The target was a LysR family transcriptional regulator from Pseudomonadota, possibly a single domain of it.

Target sequence: MFDPRLLRAFVTIFESGSFTAAADKLHLTQSTISQQLARLEESVGHSLIDRTARPLQLTASGEYLIGYAQRILTLQQEAEAVLKDPAGSIPIP

Starting nanobody (VHH) binder, numbered sequentially along the chain: QVQLVESGGGLVQAEGSLRLSCLVSGDIGSAYVLGWYRQAPGKQREFVARIFDTGITNYADSVRGRFTISKDNSKKTLYLQMGSLQPEDTAVYYCRLLSLRAYWGQGTQVTVSS

A model of the two together, with the target as the first chain:
């Protein structure tokens, strides 16, 4: 359901305010990023972006998901950074 | 336990300026979006501006170049600096937080007289 690539497309579209700006940021075509968002929306069963608004707005489902999407992506980055630390430190709670 | 409290609304003449504040209390985490919305009499609530935890901002076209959104993390306060105000900016302005949950403030009235 929550493929990180699709979540990144969703977050980047919202943060950029347009599909074109998001596509440029991610080095994708507008068609590709639109398909990635559509795959996420199909997977969750809800529309996430209100495409009629400028700049783009979230739907109610999009507002619910955005906080989780941001946290999932952040946790992924943190875990990857710990494993790539040249000092070999792994945080212990 | 998150609360949003707006202040700074009032009556101002056309072409005037006003700064709105929104005090954010409680733990909102490190990933969030803060924003301003407004609702004029007889109209639906509309987006004005938002700022991400990263510092990226978005503005509605109707306010771009006239309004500036900012935040002060040490004071836990969101601001909206409004310049070149026109009568059509008259509305109740609401603070909004998007995190794991979504929150609205109570609103503050801005009235722009001609």
């Amino acid at each position: 359901m929550f493929d990180p690539r699709l979540l990144r497309a969703f977050v980047t579209i919202f943060e950029s305010g347009s599909f074109t700006a998001a596509a440029d940021k991610l080095h994708l075509t507008q068609s590709t990023i639109s398909q990635q968002l559509a795959r996420l929306e199909e997977s969750v069963g809800h529309s996430l972006i209100d495409r009629t608004a400028r700049p783009l707005q979230l739907t109610a489902s999009g507002e619910y998901l955005i906080g989780y999407a941001q946290r999932i992506l952040t946790l992924q980055q943190e875990a990857e950074a710990v494993l790539k630390d040249p000092a070999g430190s792994i945080p212990i709670p | 336990q998150v609360q949003l409290v707006e202040s700074g609304g009032g009556l101002v003449q056309a072409e005037g300026s006003l700064r709105l504040s929104c005090l954010v209390s409680g733990d909102i985490g490190s990933a969030y979006v803060l924003g301003w919305y407004r609702q004029a009499p007889g109209k639906q609530r509309e987006f004005v501006a938002r700022i991400f935890d990263t510092g990226i901002t978005n503005y509605a076209d109707s306010v771009r170049g006239r309004f500036t959104i900012s935040k002060d993390n040490s004071k836990k306060t969101l601001y909206l600096q409004m310049g070149s105000l026109q009568p059509e900016d008259t509305a109740v302005y609401y603070c909004r937080l998007l995190s794991l949950r979504a929150y609205w403030g109570q609103g503050t009235q801005v009235t722009v007289s001609s």

All structures and binding changes described here were predicted computationally rather than measured in the laboratory.

## Candidate 1

The Leu100→Ser swap in the binder's CDR3 was predicted to reduce affinity sharply relative to the starting design, which remained the running best. Leu100 had rested against Gly67, Tyr68 and Arg71 on a target helix, whereas the serine variant could not be placed reliably. A small, polar side chain probably left this surface uncovered.

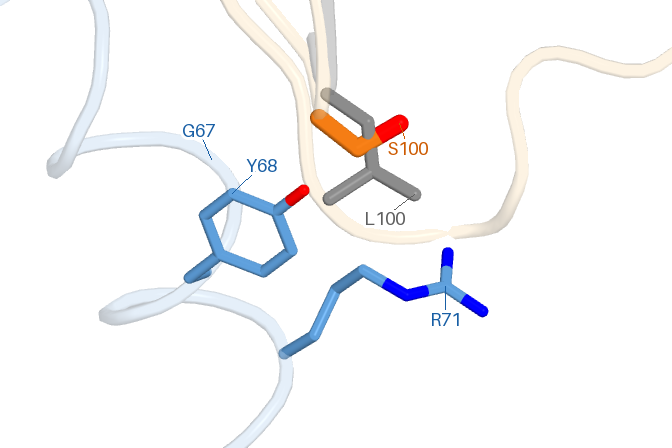
Leu100→Ser near target Gly67, Tyr68 and Arg71, with the old side chain in gray, the new one in orange and target residues in blue. Here and below, any dashes link polar atoms that lie close in one sampled model; a bond that most other predictions lack is treated as absent in the text.

## Candidate 2

Tested together, the CDR2 swaps Ile56→Thr and Asn58→Lys came out far behind the running best in the prediction and were dropped. Binder Ile56 had lain against target Glu15, and Asn58 had hydrogen-bonded to that glutamate's backbone. The variant's binding position was uncertain, and this candidate alone could not assign the loss to either swap.

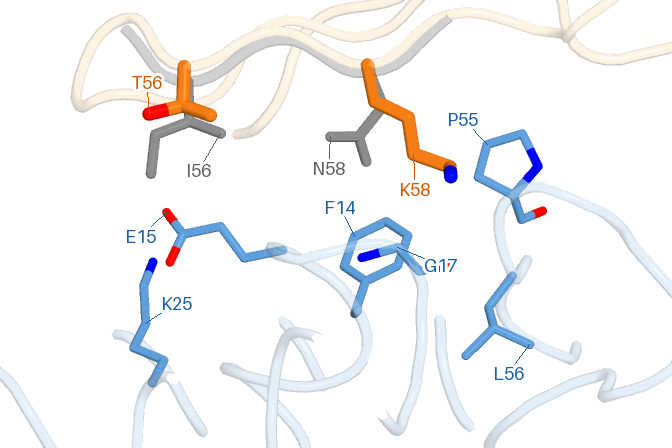
Ile56→Thr and Asn58→Lys, laid onto the earlier design's pose, with target Phe14, Glu15, Gly17, Lys25, Pro55 and Leu56.

## Candidate 3

Modelling placed Asn58→His above the running best, and the swap was carried forward. The histidine preserved the hydrogen bond to the backbone of target Glu15 and added close contact with Glu15 and Pro55. Its ring plausibly supplied the same polar link as asparagine while covering more surface.

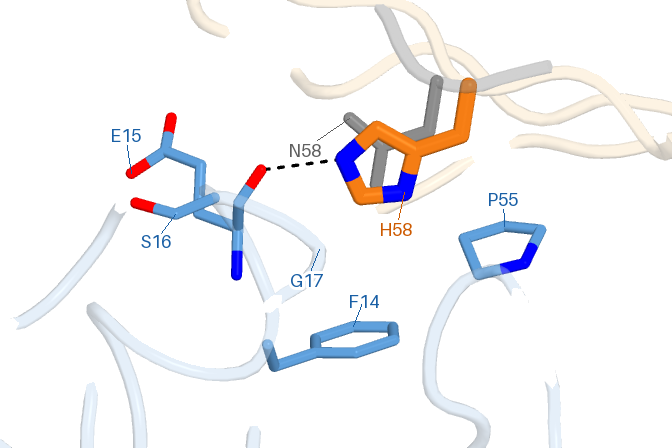
Asn58→His with target Phe14, Glu15, Ser16, Gly17 and Pro55.

## Candidate 4

With Arg50→Gly in CDR2, the target was expected to be held far more weakly than by the running best, so arginine stayed. Binder Arg50 had leaned against target Phe14 and hydrogen-bonded to target Gln57. Glycine has no side chain for either role, which may explain why no dependable binding arrangement emerged.

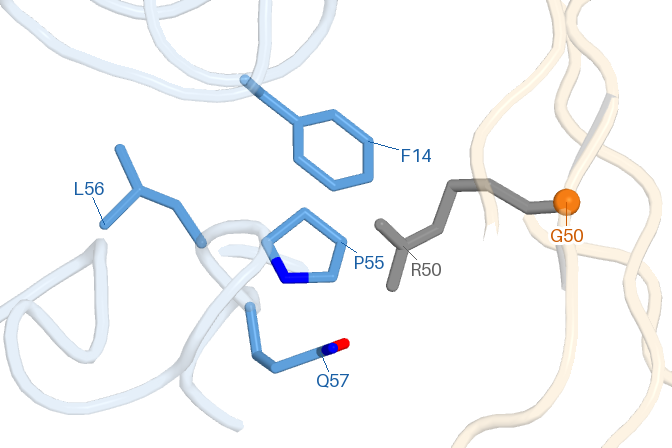
Arg50→Gly, laid onto the earlier design's pose, with target Phe14, Pro55, Leu56 and Gln57.

## Candidate 5

The His58→Gly variant's predicted affinity was much lower than that of the running best, and histidine was retained. The swap removed the ring that had met target Glu15 and Pro55, and the modelled complex became uncertain. Since asparagine and histidine had both bonded to the Glu15 backbone, the position appeared to need a side chain able to make that link.

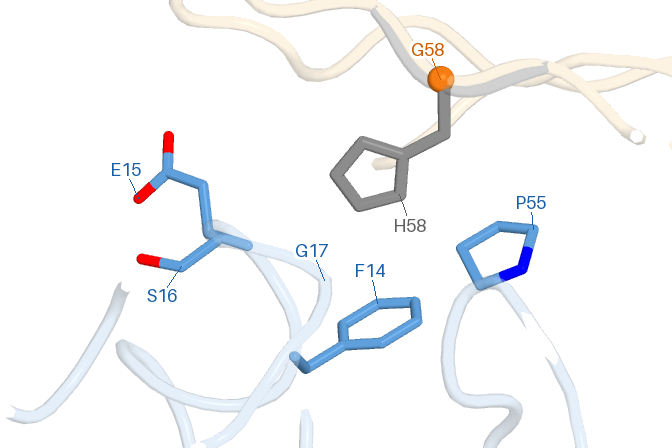
His58→Gly, laid onto the earlier design's pose, with target Phe14, Glu15, Ser16, Gly17 and Pro55.

## Candidate 6

The Arg50→Leu swap greatly reduced computed affinity and was discarded. Leucine could in principle offer nonpolar surface to target Phe14, but it is shorter than arginine and cannot hydrogen-bond to target Gln57 through its side chain. The variant had no well-defined placement, suggesting that hydrophobic bulk alone was insufficient here.

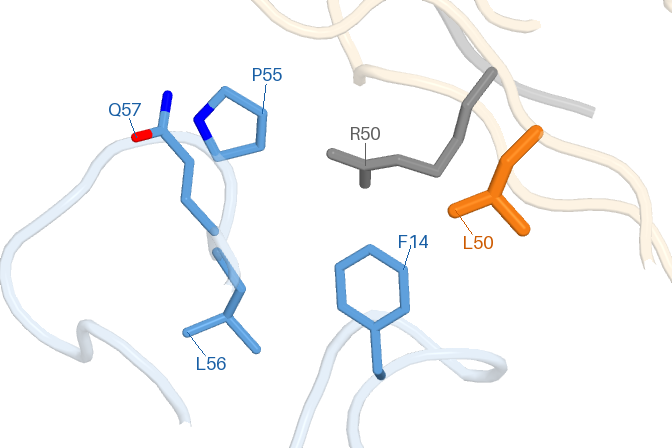
Arg50→Leu with target Phe14, Pro55, Leu56 and Gln57.

## Candidate 7

When Leu100→Gln was modelled, it came out far behind the running best and was not kept. Binder Leu100 had fitted against target Tyr68 and Arg71, whereas glutamine only grazed Arg71. Glutamine is much closer to leucine in size than serine is, so the two losses together implied that this patch favored nonpolar character as well as bulk.

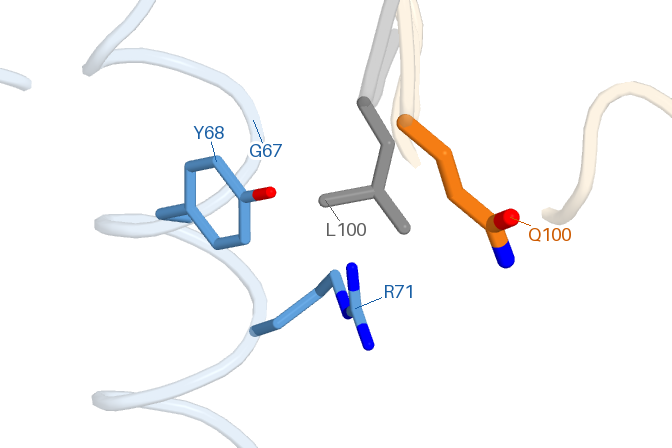
Leu100→Gln with target Gly67, Tyr68 and Arg71.

## Candidate 8

The prediction placed the CDR2 pair Arg50→Asp and Asp53→His far below the running best, and neither was adopted. No trustworthy complex was obtained. Binder Asp53 had made no persistent contact, while Arg50 had engaged target Phe14 and Gln57. Replacing that long cation with a short anion was the likelier cause, although the two effects were not separated.

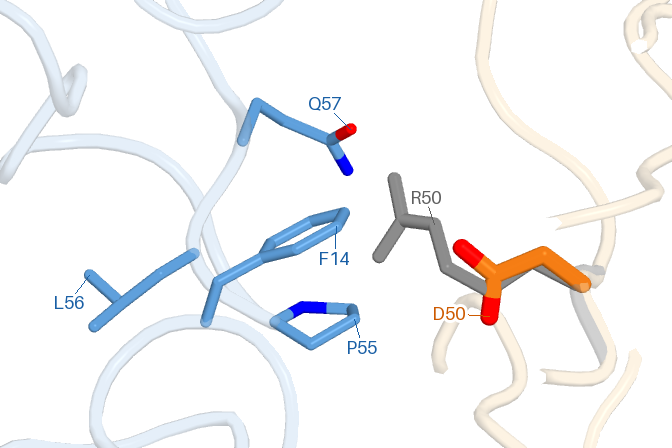
Arg50→Asp, laid onto the earlier design's pose, with target Phe14, Pro55, Leu56 and Gln57.

## Candidate 9

With Leu98→Ser in CDR3, the modelled hold on the target was far weaker, and the running best was unchanged. Binder Leu98 had nestled against Glu63 and Ile66 on the target helix, while the serine variant's position was unresolved. Serine presumably lacked the carbon surface to cover the isoleucine and the glutamate's aliphatic stem.

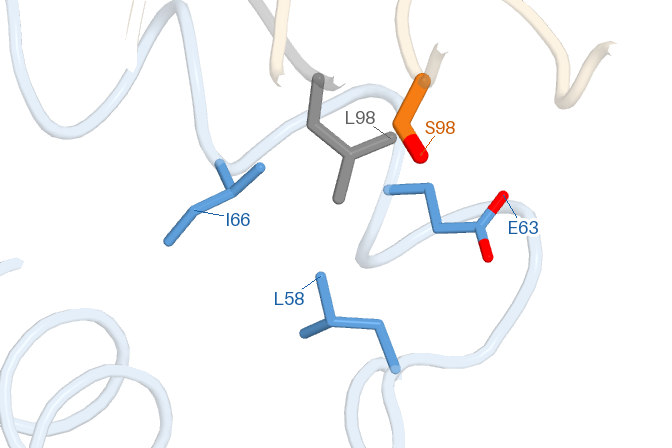
Leu98→Ser with target Leu58, Glu63 and Ile66.

## Candidate 10

For Phe52→Tyr in CDR2, predicted affinity was far lower than that of the running best, so phenylalanine stayed. Its ring had sat against target Phe14 and Glu15. Tyrosine adds only a hydroxyl, yet the variant could not be positioned with any certainty. The site may have lacked room or a bonding partner for that group.

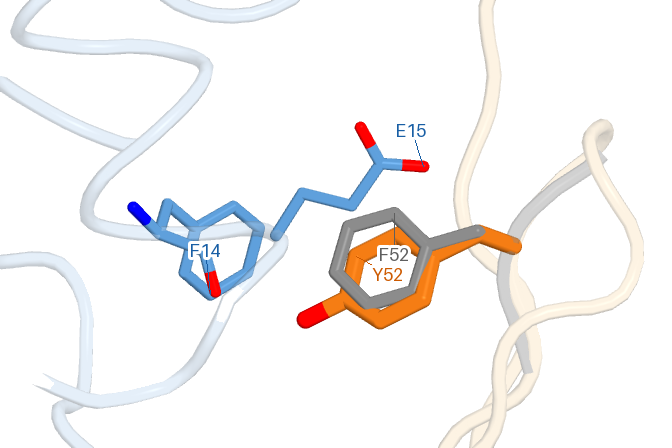
Phe52→Tyr, laid onto the earlier design's pose, with target Phe14 and Glu15.

## Candidate 11

Combining Ala31→Asp in CDR1 with Arg50→Phe was predicted to reduce affinity severely, and both were dropped. Binder Ala31 had touched target Gln70, and Arg50 had bridged target Phe14 and Gln57. The variant gave no reliable arrangement. Phenylalanine could not reproduce arginine's hydrogen bond, but the new charge at binder position 31 might also have contributed.

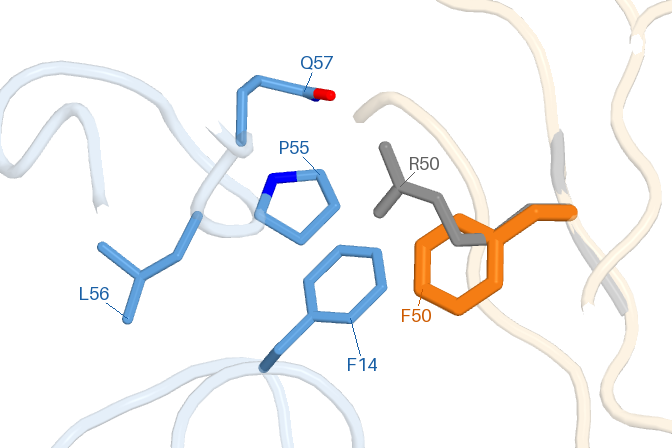
Arg50→Phe, laid onto the earlier design's pose, with target Phe14, Pro55, Leu56 and Gln57.

## Candidate 12

When Arg101→Gly in CDR3 was modelled, it came out ahead and became the running best. Neither residue made lasting contact with the target. Elsewhere, binder Val33 gained contact with target Phe14, while His58 lost contact with target Pro55. These shifts did not clearly explain the gain, though glycine may have let the loop settle more favorably.

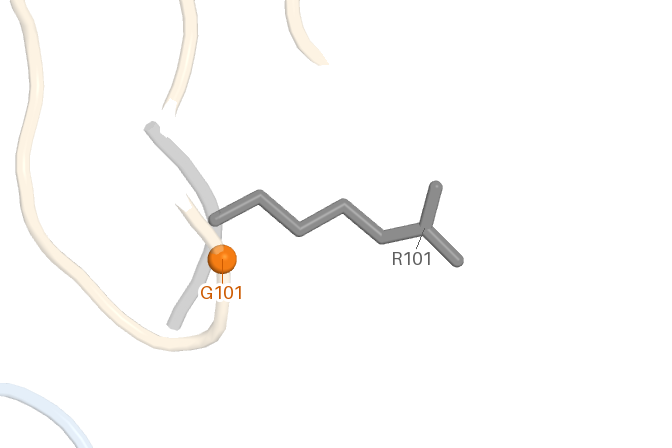
Arg101→Gly, with no target residue close enough to be drawn.

## Candidate 13

The calculation placed Ile56→Thr about level with the running best, so it was not taken up. Threonine kept isoleucine's contact with target Glu15 and added a hydrogen bond to it, while binder Val33 lost contact with target Phe14. The extra bond brought no evident net benefit. This tolerance also pointed to Asn58→Lys as the likelier liability in candidate 2, albeit on a different background.

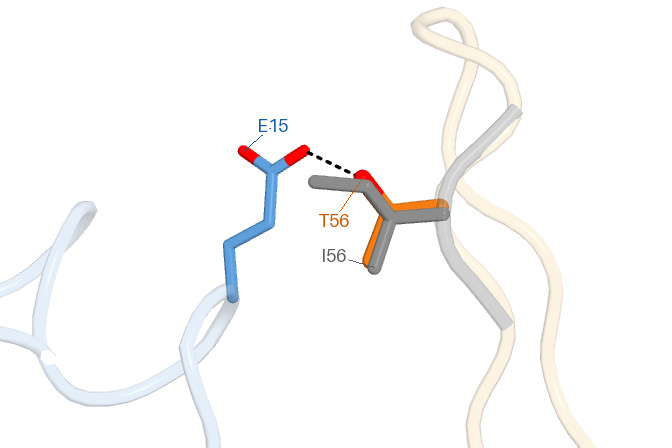
Ile56→Thr with target Glu15.

## Candidate 14

With Asp53→Tyr in CDR2 and Ser99→Thr in CDR3, the target was predicted to be held about equally tightly, and the running best stood. Binder Tyr53 settled against target Gln70, which aspartate had only brushed. Thr99, like serine, merely skimmed target Gly67 and Tyr68, and binder Val33 again lost contact with target Phe14. Both positions seemed peripheral, although opposing effects could not be excluded.

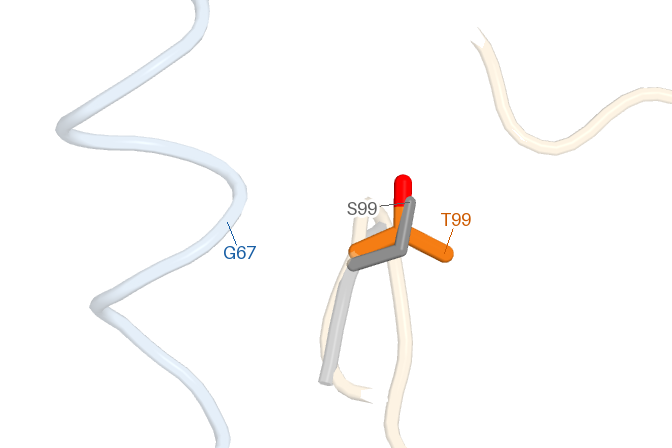
Ser99→Thr with target Gly67.

## Candidate 15

The variant carrying Ile56→Thr and, in CDR3, Ala102→Leu had higher predicted affinity than the running best, and both swaps were carried forward. Binder Thr56 again hydrogen-bonded to target Glu15, and Val33 again drew away from target Phe14. Leu102 reached target Glu63 and Tyr64, where alanine had made no sustained contact. Because Ile56→Thr alone had been neutral on the same background, the gain most likely came from leucine covering more of the helix.

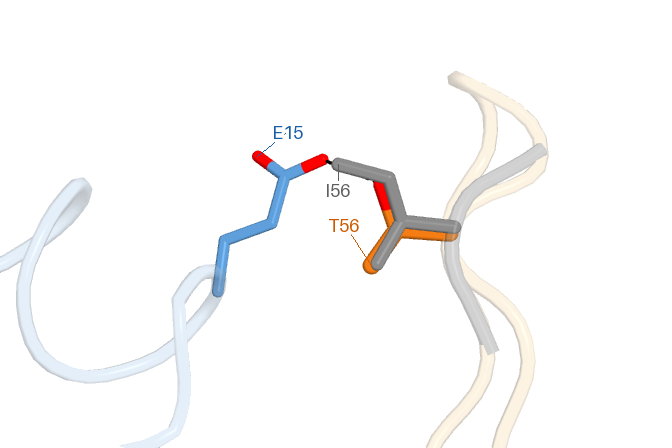
Ile56→Thr with target Glu15.

## Candidate 16

The Val33→Leu swap in CDR1 reduced predicted affinity and was not retained. Leucine pressed against target Phe14, which valine had scarcely reached, and binder Ala31 gained contact with target Arg71. The added contacts did not account for the decline. One possibility was that the larger side chain crowded Phe14, already engaged by binder Arg50 and Phe52.

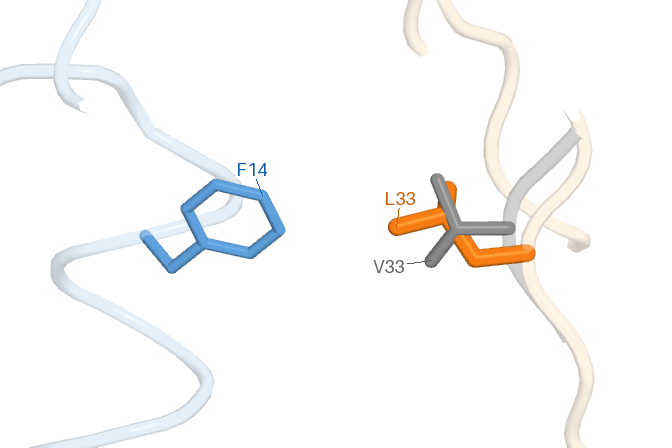
Val33→Leu with target Phe14.

## Candidate 17

When Thr57→Ile in CDR2 was modelled, it came out about level with the running best, which was kept. Neither side chain engaged the target consistently, a likely reason for the tolerance. Nearby, binder Thr54 gained close contact with target Glu15, while Arg50 lost a hydrogen bond to the backbone of target Leu56.

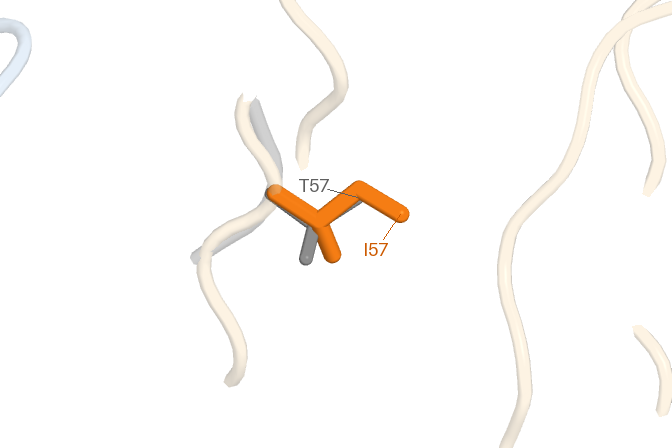
Thr57→Ile, with no target residue close enough to be drawn.

## Overall best design

The overall best was candidate 15, carrying Ile56→Thr, Asn58→His, Arg101→Gly and Ala102→Leu. Its predicted binding was far better than that of the starting design, and its interface was modelled with confidence.

Final sequence: QVQLVESGGGLVQAEGSLRLSCLVSGDIGSAYVLGWYRQAPGKQREFVARIFDTGTTHYADSVRGRFTISKDNSKKTLYLQMGSLQPEDTAVYYCRLLSLGLYWGQGTQVTVSS

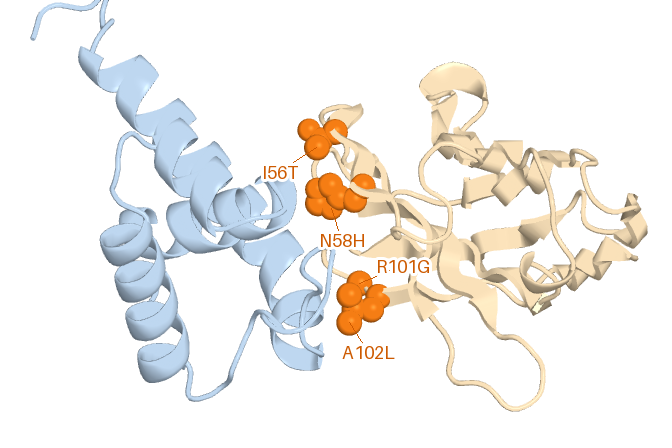
The whole final complex, with the target in pale blue, the binder in pale orange and side chains differing from the start as orange spheres.

## What the predictions favored

Around target Phe14 and Glu15, the predictions favored a specific mixture of aromatic and hydrogen-bonding side chains from CDR2. Binder Arg50 lay against target Phe14 while bonding to target Gln57 and the Leu56 backbone, beside the contact of framework Phe47 with target Pro55 and Gln57. Binder position 52 preferred phenylalanine to tyrosine. Position 58 suited a compact hydrogen-bonding residue facing the Glu15 backbone, with histidine ahead of asparagine. Binder Thr54 and Thr56 also bonded to Glu15, although isoleucine served about as well at 56.

Along the target helix from Glu63 to Arg71, the predictions favored nonpolar CDR3 side chains. Binder Leu98 covered Glu63 and Ile66, Leu100 covered Gly67, Tyr68 and Arg71, and Leu102 extended the interface to Tyr64. Binder Arg96 formed a salt bridge with Glu63 but was never varied. Glycine was preferred to arginine at binder position 101, despite making no steady contact.

The changes to avoid, on these predictions, were replacing binder Arg50, putting polar residues in place of Leu98 or Leu100, adding a hydroxyl to Phe52, placing glycine or probably lysine at 58, and enlarging Val33 to leucine. Additional contacts alone did not guarantee better predicted binding.